Designing a minibinder against NapA

The target is the neutrophil activating protein NapA from Leptotrichiaceae, and the sequence used here may be just one domain of it. The site is mostly helical, with hydrophobic side chains lying beside charged ones.

Target sequence: MEKALNNFLADLAVLSLKVKNYHWNVKGKGFFSIHKELDNIYENLDEQVDVIAERLLALDKRPLSTFKSFLENTKIKEGKNEEVSIDVVFSDLISDFTYMVSEAKDIKVKADEENDFGTSALLDEFILQSEKLLWMLKAAR

Starting binder, 69 residues: GLTPEERRDFLMVAKFFALKMILEHPGGSPEAIATVEEALRLLEASPEPDTPDGRENKRIFREYLAALQ

Predicted complex (target, then binder):
Amino acid sequence: MEKALNNFLADLAVLSLKVKNYHWNVKGKGFFSIHKELDNIYENLDEQVDVIAERLLALDKRPLSTFKSFLENTKIKEGKNEEVSIDVVFSDLISDFTYMVSEAKDIKVKADEENDFGTSALLDEFILQSEKLLWMLKAAR
Amino acid sequence: GLTPEERRDFLMVAKFFALKMILEHPGGSPEAIATVEEALRLLEASPEPDTPDGRENKRIFREYLAALQ
């Protein structure tokens, strides 16, 4: 459980910074600002970082909390320090959140097998919120 | 006015925002309503022939507007 949660924590932390990267670097403007929606997304990811880190502490385990350890343990590819199109942002968010949901489901199965129902419940919430986001992203395309 | 790319980007982001507000704020959203009304105005003011994509976007935004009201 410790390793699985720490890998997921690294994924959350790196994805949060990636969404901030898109928040700062997205080009394309209109009446409705994508800037605000990306803000909401990374704020939710930062909240989930805290949820997972505190769950590890509640299990008497040590959460990863350094940039180096996050980068060494994540499968999320970082953004680039350059402008990014709205189309690329939507495509990358769909891809990354699809991966995140898949990983959360795998951890949930492991949590249930170990009778770690607290972890299972936290992952249920993440899965539901993320699948709703994915639906909205896919429906906009 | 908007370039074709900016218009496409606005419509995509408008669909996302409107659907988000419908699902998360059933009590209504004046900001989402204004966004959908602007999207419909842009689609209806187009000098281009009606296309299947244009008609589909109009249908979606009309459904979203009804849901927001």

All structures and binding outcomes described here are computed rather than measured.

The starting binder meets the site with its first helix. Its F16 lies against target E37, F90, L133, M136 and L137, and its M12 against target I86, F90, A140 and R141. Binder K20 forms a salt bridge with target E37. Mutations are always in the binder, and each variant is compared with its parent, the best design so far.

1. F17D is expected to weaken binding. In helix 1, F17 only grazes target E37, while the aspartate hydrogen-bonds to target S33. That bond may not repay the cost of putting a negative charge near E37. The parent stays.

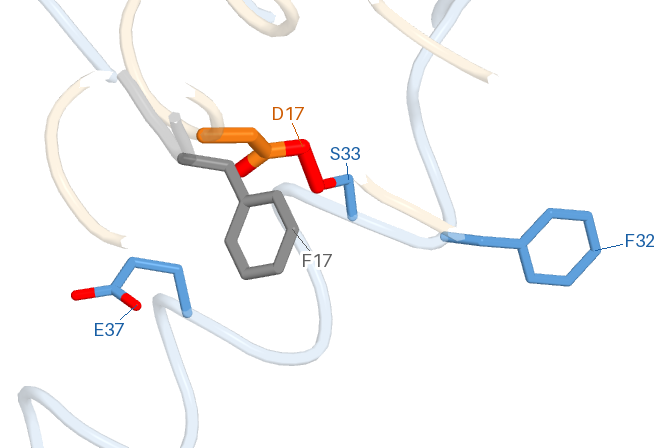
F17D beside target F32, S33 and E37, with the old side chain in gray, the new one in orange and target residues in blue. Dashes in these pictures mark polar contacts in a single prediction; a bond that most other predictions lack is treated as absent in the text.

2. Swap in A14W and the design ends up a weaker predicted binder. This helix 1 alanine has no stable contact with the target, and the variant cannot be placed reliably. The bulky tryptophan may crowd its surroundings, but that is a guess. A14 is kept.

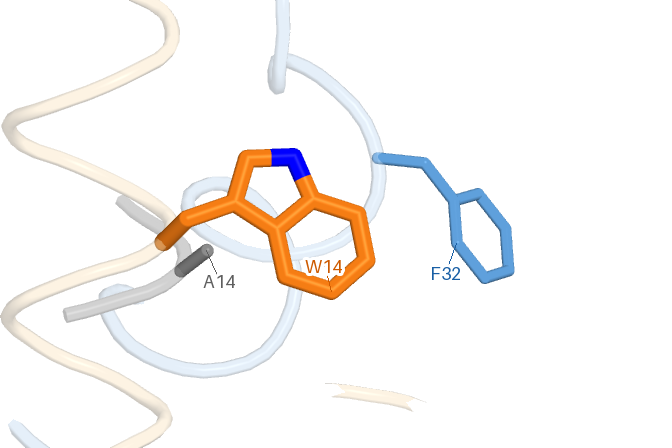
A14W near target F32.

3. Now, when it comes to F16I/K20R/T35L, predicted binding gets worse. The variant replaces both the well-packed F16 ring and the salt-bridging K20, while T35 in helix 2 has no lasting target contact. Losing the ring is a plausible cost, but the new pose is uncertain and no single mutation can be blamed. All three are dropped.

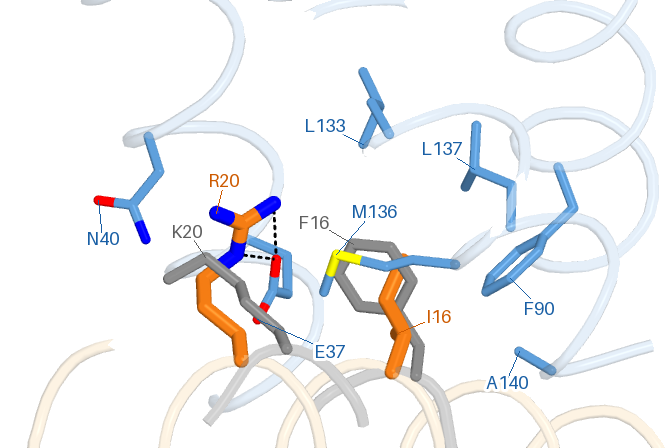
F16I and K20R with target E37, F90, L133, M136 and L137.

4. K15L/F17R/A34L is expected to weaken binding greatly. In the parent, K15 hydrogen-bonds to the backbone of target A140, which a leucine side chain cannot do. F17R puts a charge in place of a ring, and A34 in helix 2 makes no consistent contact. Without a trustworthy pose the cause is unresolved, and the parent stands.

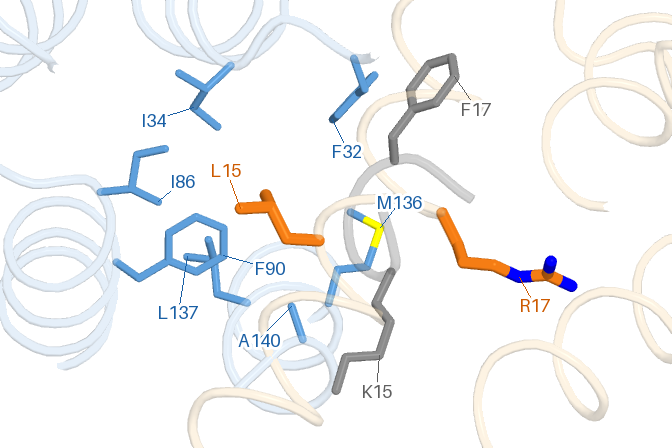
K15L and F17R, laid onto the earlier design's pose, with target F32, I34, M136 and A140.

5. Swap in E6R/D9E and the modelled binding ends up stronger. Early in helix 1, position 6 trades a faint touch on target K29 for one on G28. Position 9 still rests on target I86, now with its charge close to the similarly negative D87. These contacts do not explain the gain. The variant becomes the parent.

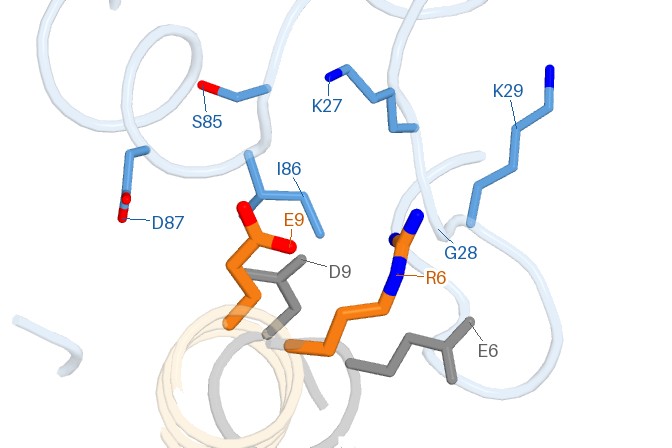
E6R and D9E with target G28, K29, I86 and D87.

6. When it comes to F16Y, predicted binding stays about where it was. The ring keeps its neighbors, and the added hydroxyl hydrogen-bonds to target E37. Polar groups must shed water to pair up, which may cancel the benefit. The parent is unchanged.

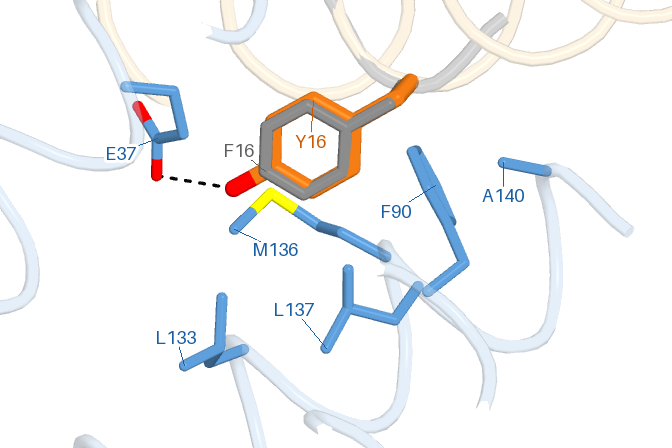
F16Y among target E37, F90, L133, M136 and L137.

7. R6E/E9D/F16Y is expected to leave binding roughly as is. This amounts to the starting design with Y16, which again bonds to target E37. Binder L2, E6, D9 and F10 now lean on target K29, while F10 leaves target F31. The changes appear to balance, and the variant is not kept.

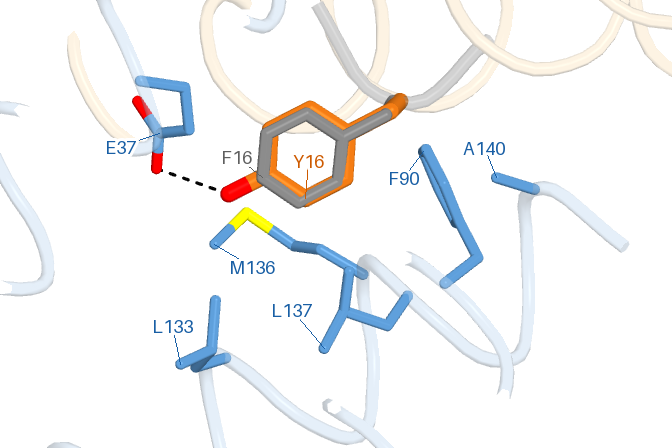
The F16Y mutation of this variant, with target E37, F90 and M136.

8. Swap in E9D alone and the design is predicted to bind much like the parent. Either acid rests on target I86, so the extra methylene seems unimportant. This hints that E6R mattered in variant 5, although variant 7 does as well without it when Y16 is present. E9 stays.

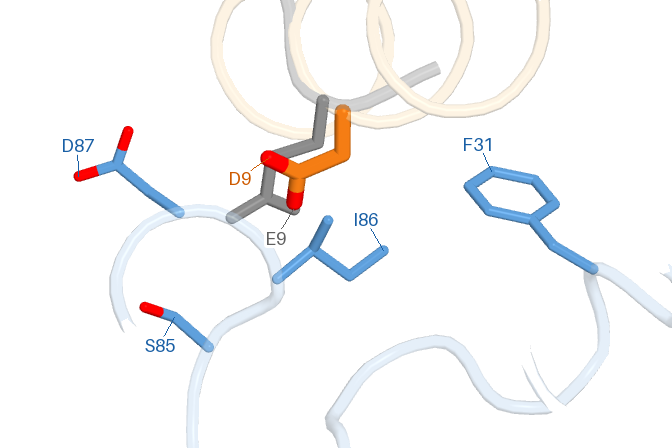
E9D beside target F31, I86 and D87.

9. Now, when it comes to F10E, computed binding gets better. This helix 1 position moves from target F31 to K29, a lysine that suits a polar neighbor. Binder E9 also gains a hydrogen bond to the K29 backbone, while V13 and F17 pick up target G30 and I34 respectively. The benefit may come from the helix settling differently. F10E is carried forward.

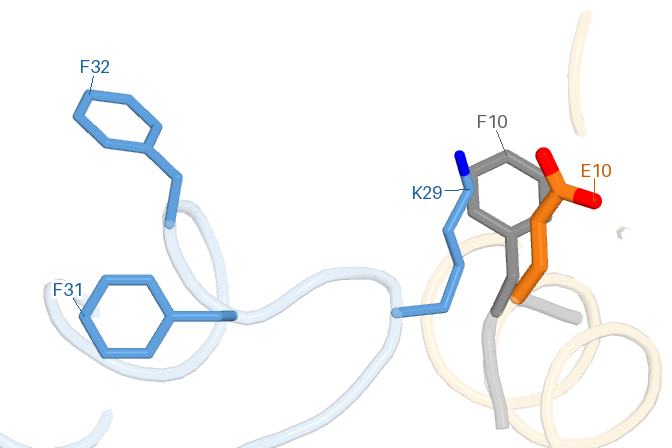
F10E with target K29, F31 and F32.

10. F17W is expected to weaken binding. In this parent F17 lies across target S33, I34 and E37, whereas tryptophan meets K36 instead. Binder E9 loses its backbone hydrogen bond, and M12 loses target A140. The larger ring probably fits poorly and shifts the helix, so F17 remains.

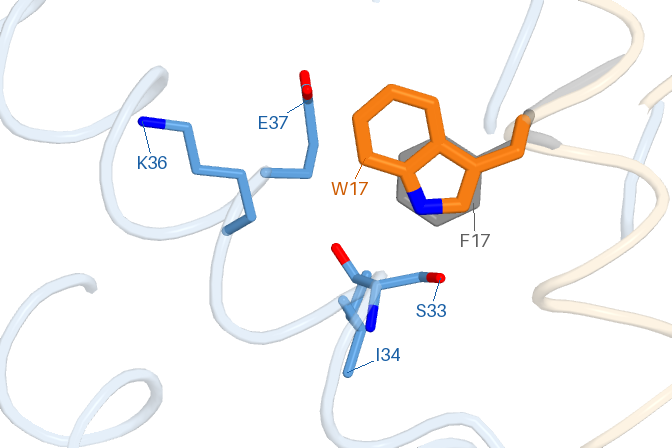
F17W with target S33, I34, K36 and E37.

11. Swap in E10Y and the result is a weaker predicted binder. Tyrosine touches target G30 as well as K29, but the E9 hydrogen bond disappears, and binder F17 and L19 lose target I34 and W135 respectively. A ring here seems to unsettle contacts elsewhere, as F10 may have done. The parent is retained.

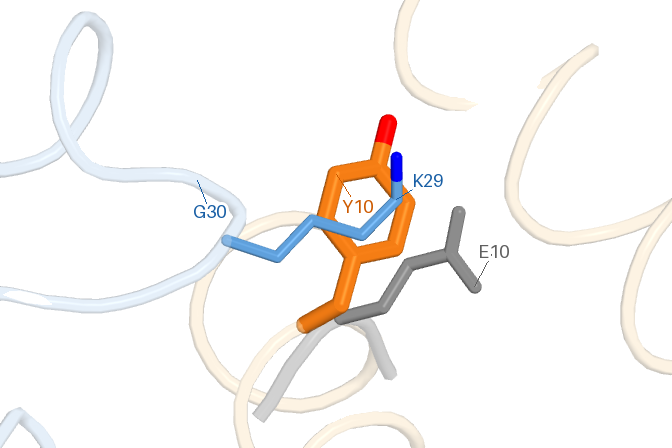
E10Y beside target K29 and G30.

12. As for E9T/M12T, modelled binding gets worse. T9 keeps target I86 but not the hydrogen bond to K29. T12 still meets target F90 and A140, yet misses I86, D87 and R141, which the long, flexible methionine reaches. Either shortening could be responsible, and neither is kept.

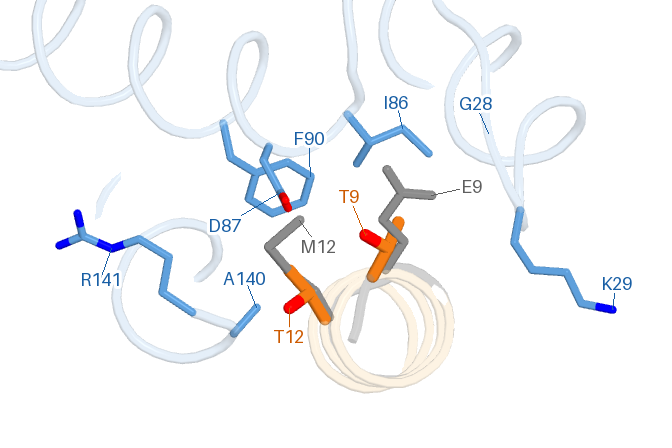
E9T and M12T with target K29, I86, F90, A140 and R141.

13. E9D/G54A is expected to leave binding about as is. D9 lies against target K29 and I86 without the backbone hydrogen bond, and position 54 in helix 3 has no stable contact either way. That bond may therefore be dispensable, unless the helix-favoring alanine compensates. The parent stays.

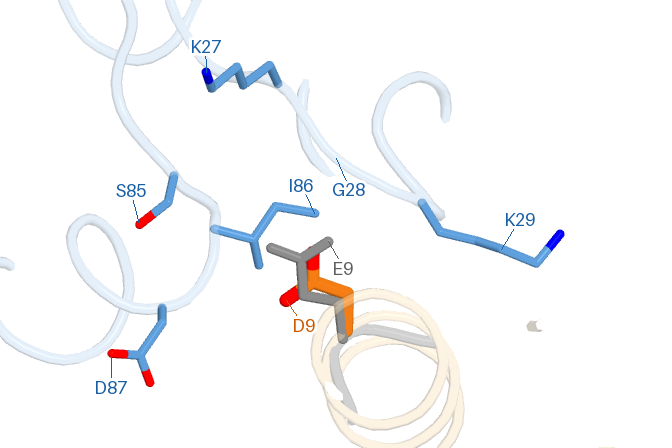
E9D with target K29, I86 and D87.

14. Swap in V13Y/K20H and predicted binding ends up far weaker. In helix 1, Y13 keeps target I34 and I86 and hydrogen-bonds to the K27 backbone, but gives up G30. Binder E9 loses its bond to target K29, and E10 its packing there. The shorter, mostly neutral H20 loses target M136 and the salt bridge to E37. Crowding at 13 and lost charge at 20 are both plausible causes, and both mutations are dropped.

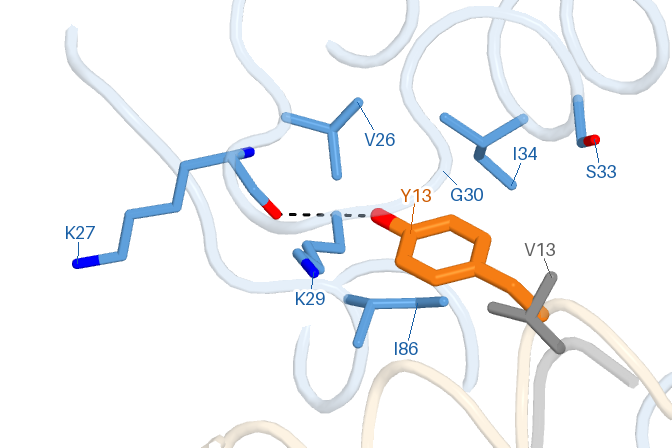
V13Y with target K27, K29, G30, I34 and I86.

15. Now, when it comes to E10Q, predicted binding gets better. The neutral glutamine gives up target K29 without finding another steady partner, and binder M12 loses target A140, so the contacts offer no explanation. Still, both flexible polar residues tried here outperform the aromatic ones. Q10 joins the parent.

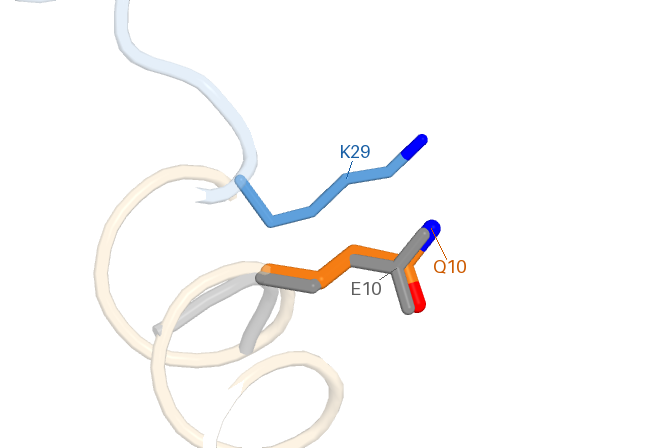
E10Q near target K29.

16. E9K/F16Y/N57L is expected to improve binding. In this parent's model E9 has no stable contact, whereas K9 lies against target F31 and I86. Y16 adds its hydrogen bond to target E37. In helix 3, position 57 exchanges a hydrogen bond to the backbone of target A139 for nonpolar packing on that residue. Binder V13 also shifts from target I86 to F31. F16Y alone made little difference earlier, but the credit cannot be divided here. All three are carried forward.

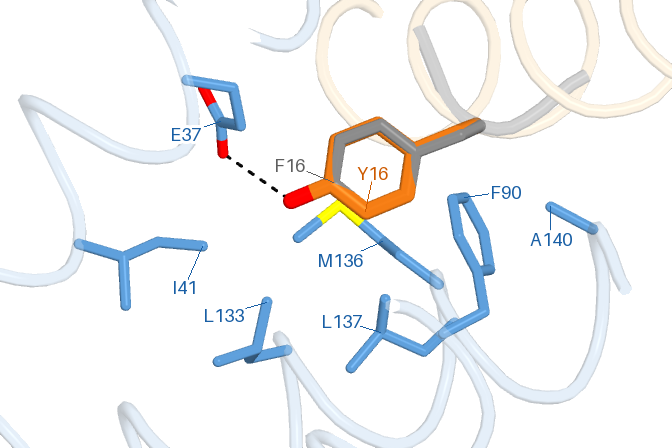
F16Y with target E37, I41, F90, L133 and M136.

17. Swap in R8H and the design ends up a weaker predicted binder. R8, in helix 1, forms a salt bridge with target D87, which histidine only brushes. Binder M12 also trades target I86 for D87. Arginine's reach and positive charge probably both matter, and R8 stays.

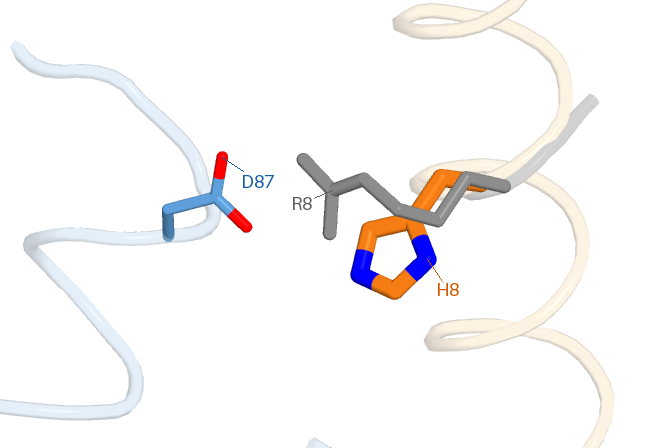
R8H beside target D87.

18. When it comes to K9F, computed binding gets worse. Phenylalanine meets the same target F31 and I86, and binder K15 and Y16 even gain contacts, so packing does not explain the loss. Lysine may be better because it combines a nonpolar stem with a positive tip in the neighborhood of target D87. K9 is kept.

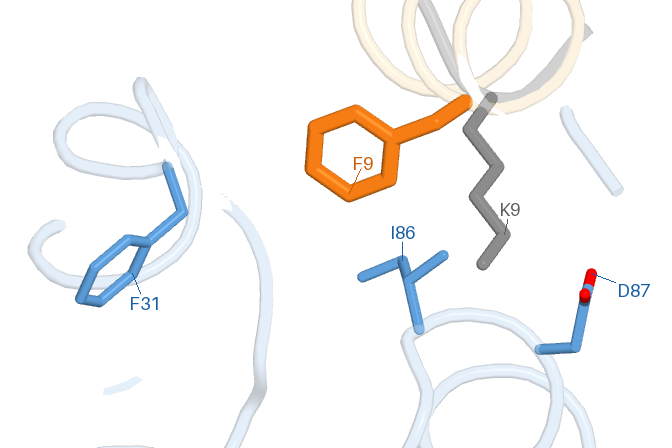
K9F with target F31, I86 and D87.

The best design overall is variant 16. It differs from the start by E6R/D9K/F10Q/F16Y/N57L and is predicted to bind far better, with a confidently modelled interface.

Final sequence: GLTPERRRKQLMVAKYFALKMILEHPGGSPEAIATVEEALRLLEASPEPDTPDGRELKRIFREYLAALQ

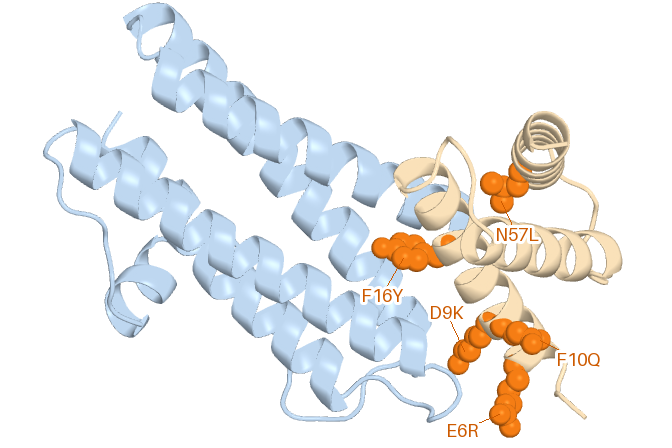
The final complex, with the target in pale blue, the binder in pale orange and side chains that differ from the start as orange spheres.

Against this target, the predictions favor a binder helix with a hydrophobic face. It carries a long side chain such as M12 against target I86 and F90, and phenylalanine or tyrosine at 16 against target F90, L133, M136 and L137. A compact V13 and the F17 ring cover target I34. Binder L19 and L23 cover target W135 and M136, though neither was varied, and L57 reaches target A139 from helix 3.

Around that face, the predictions favor long, positive side chains: R8 paired with target D87, K20 paired with target E37, and K9 along target F31 and I86. Position 10 does best with a flexible polar residue, especially glutamine. Support for M12, V13, K15, K20 and L57 is less direct, since it comes from combined mutations.

The predictions argue against aromatic rings at 9 and 10, tryptophan at 14 or 17, aspartate at 17 and histidine at 8. They also caution against choosing a mutation only because it adds a hydrogen bond.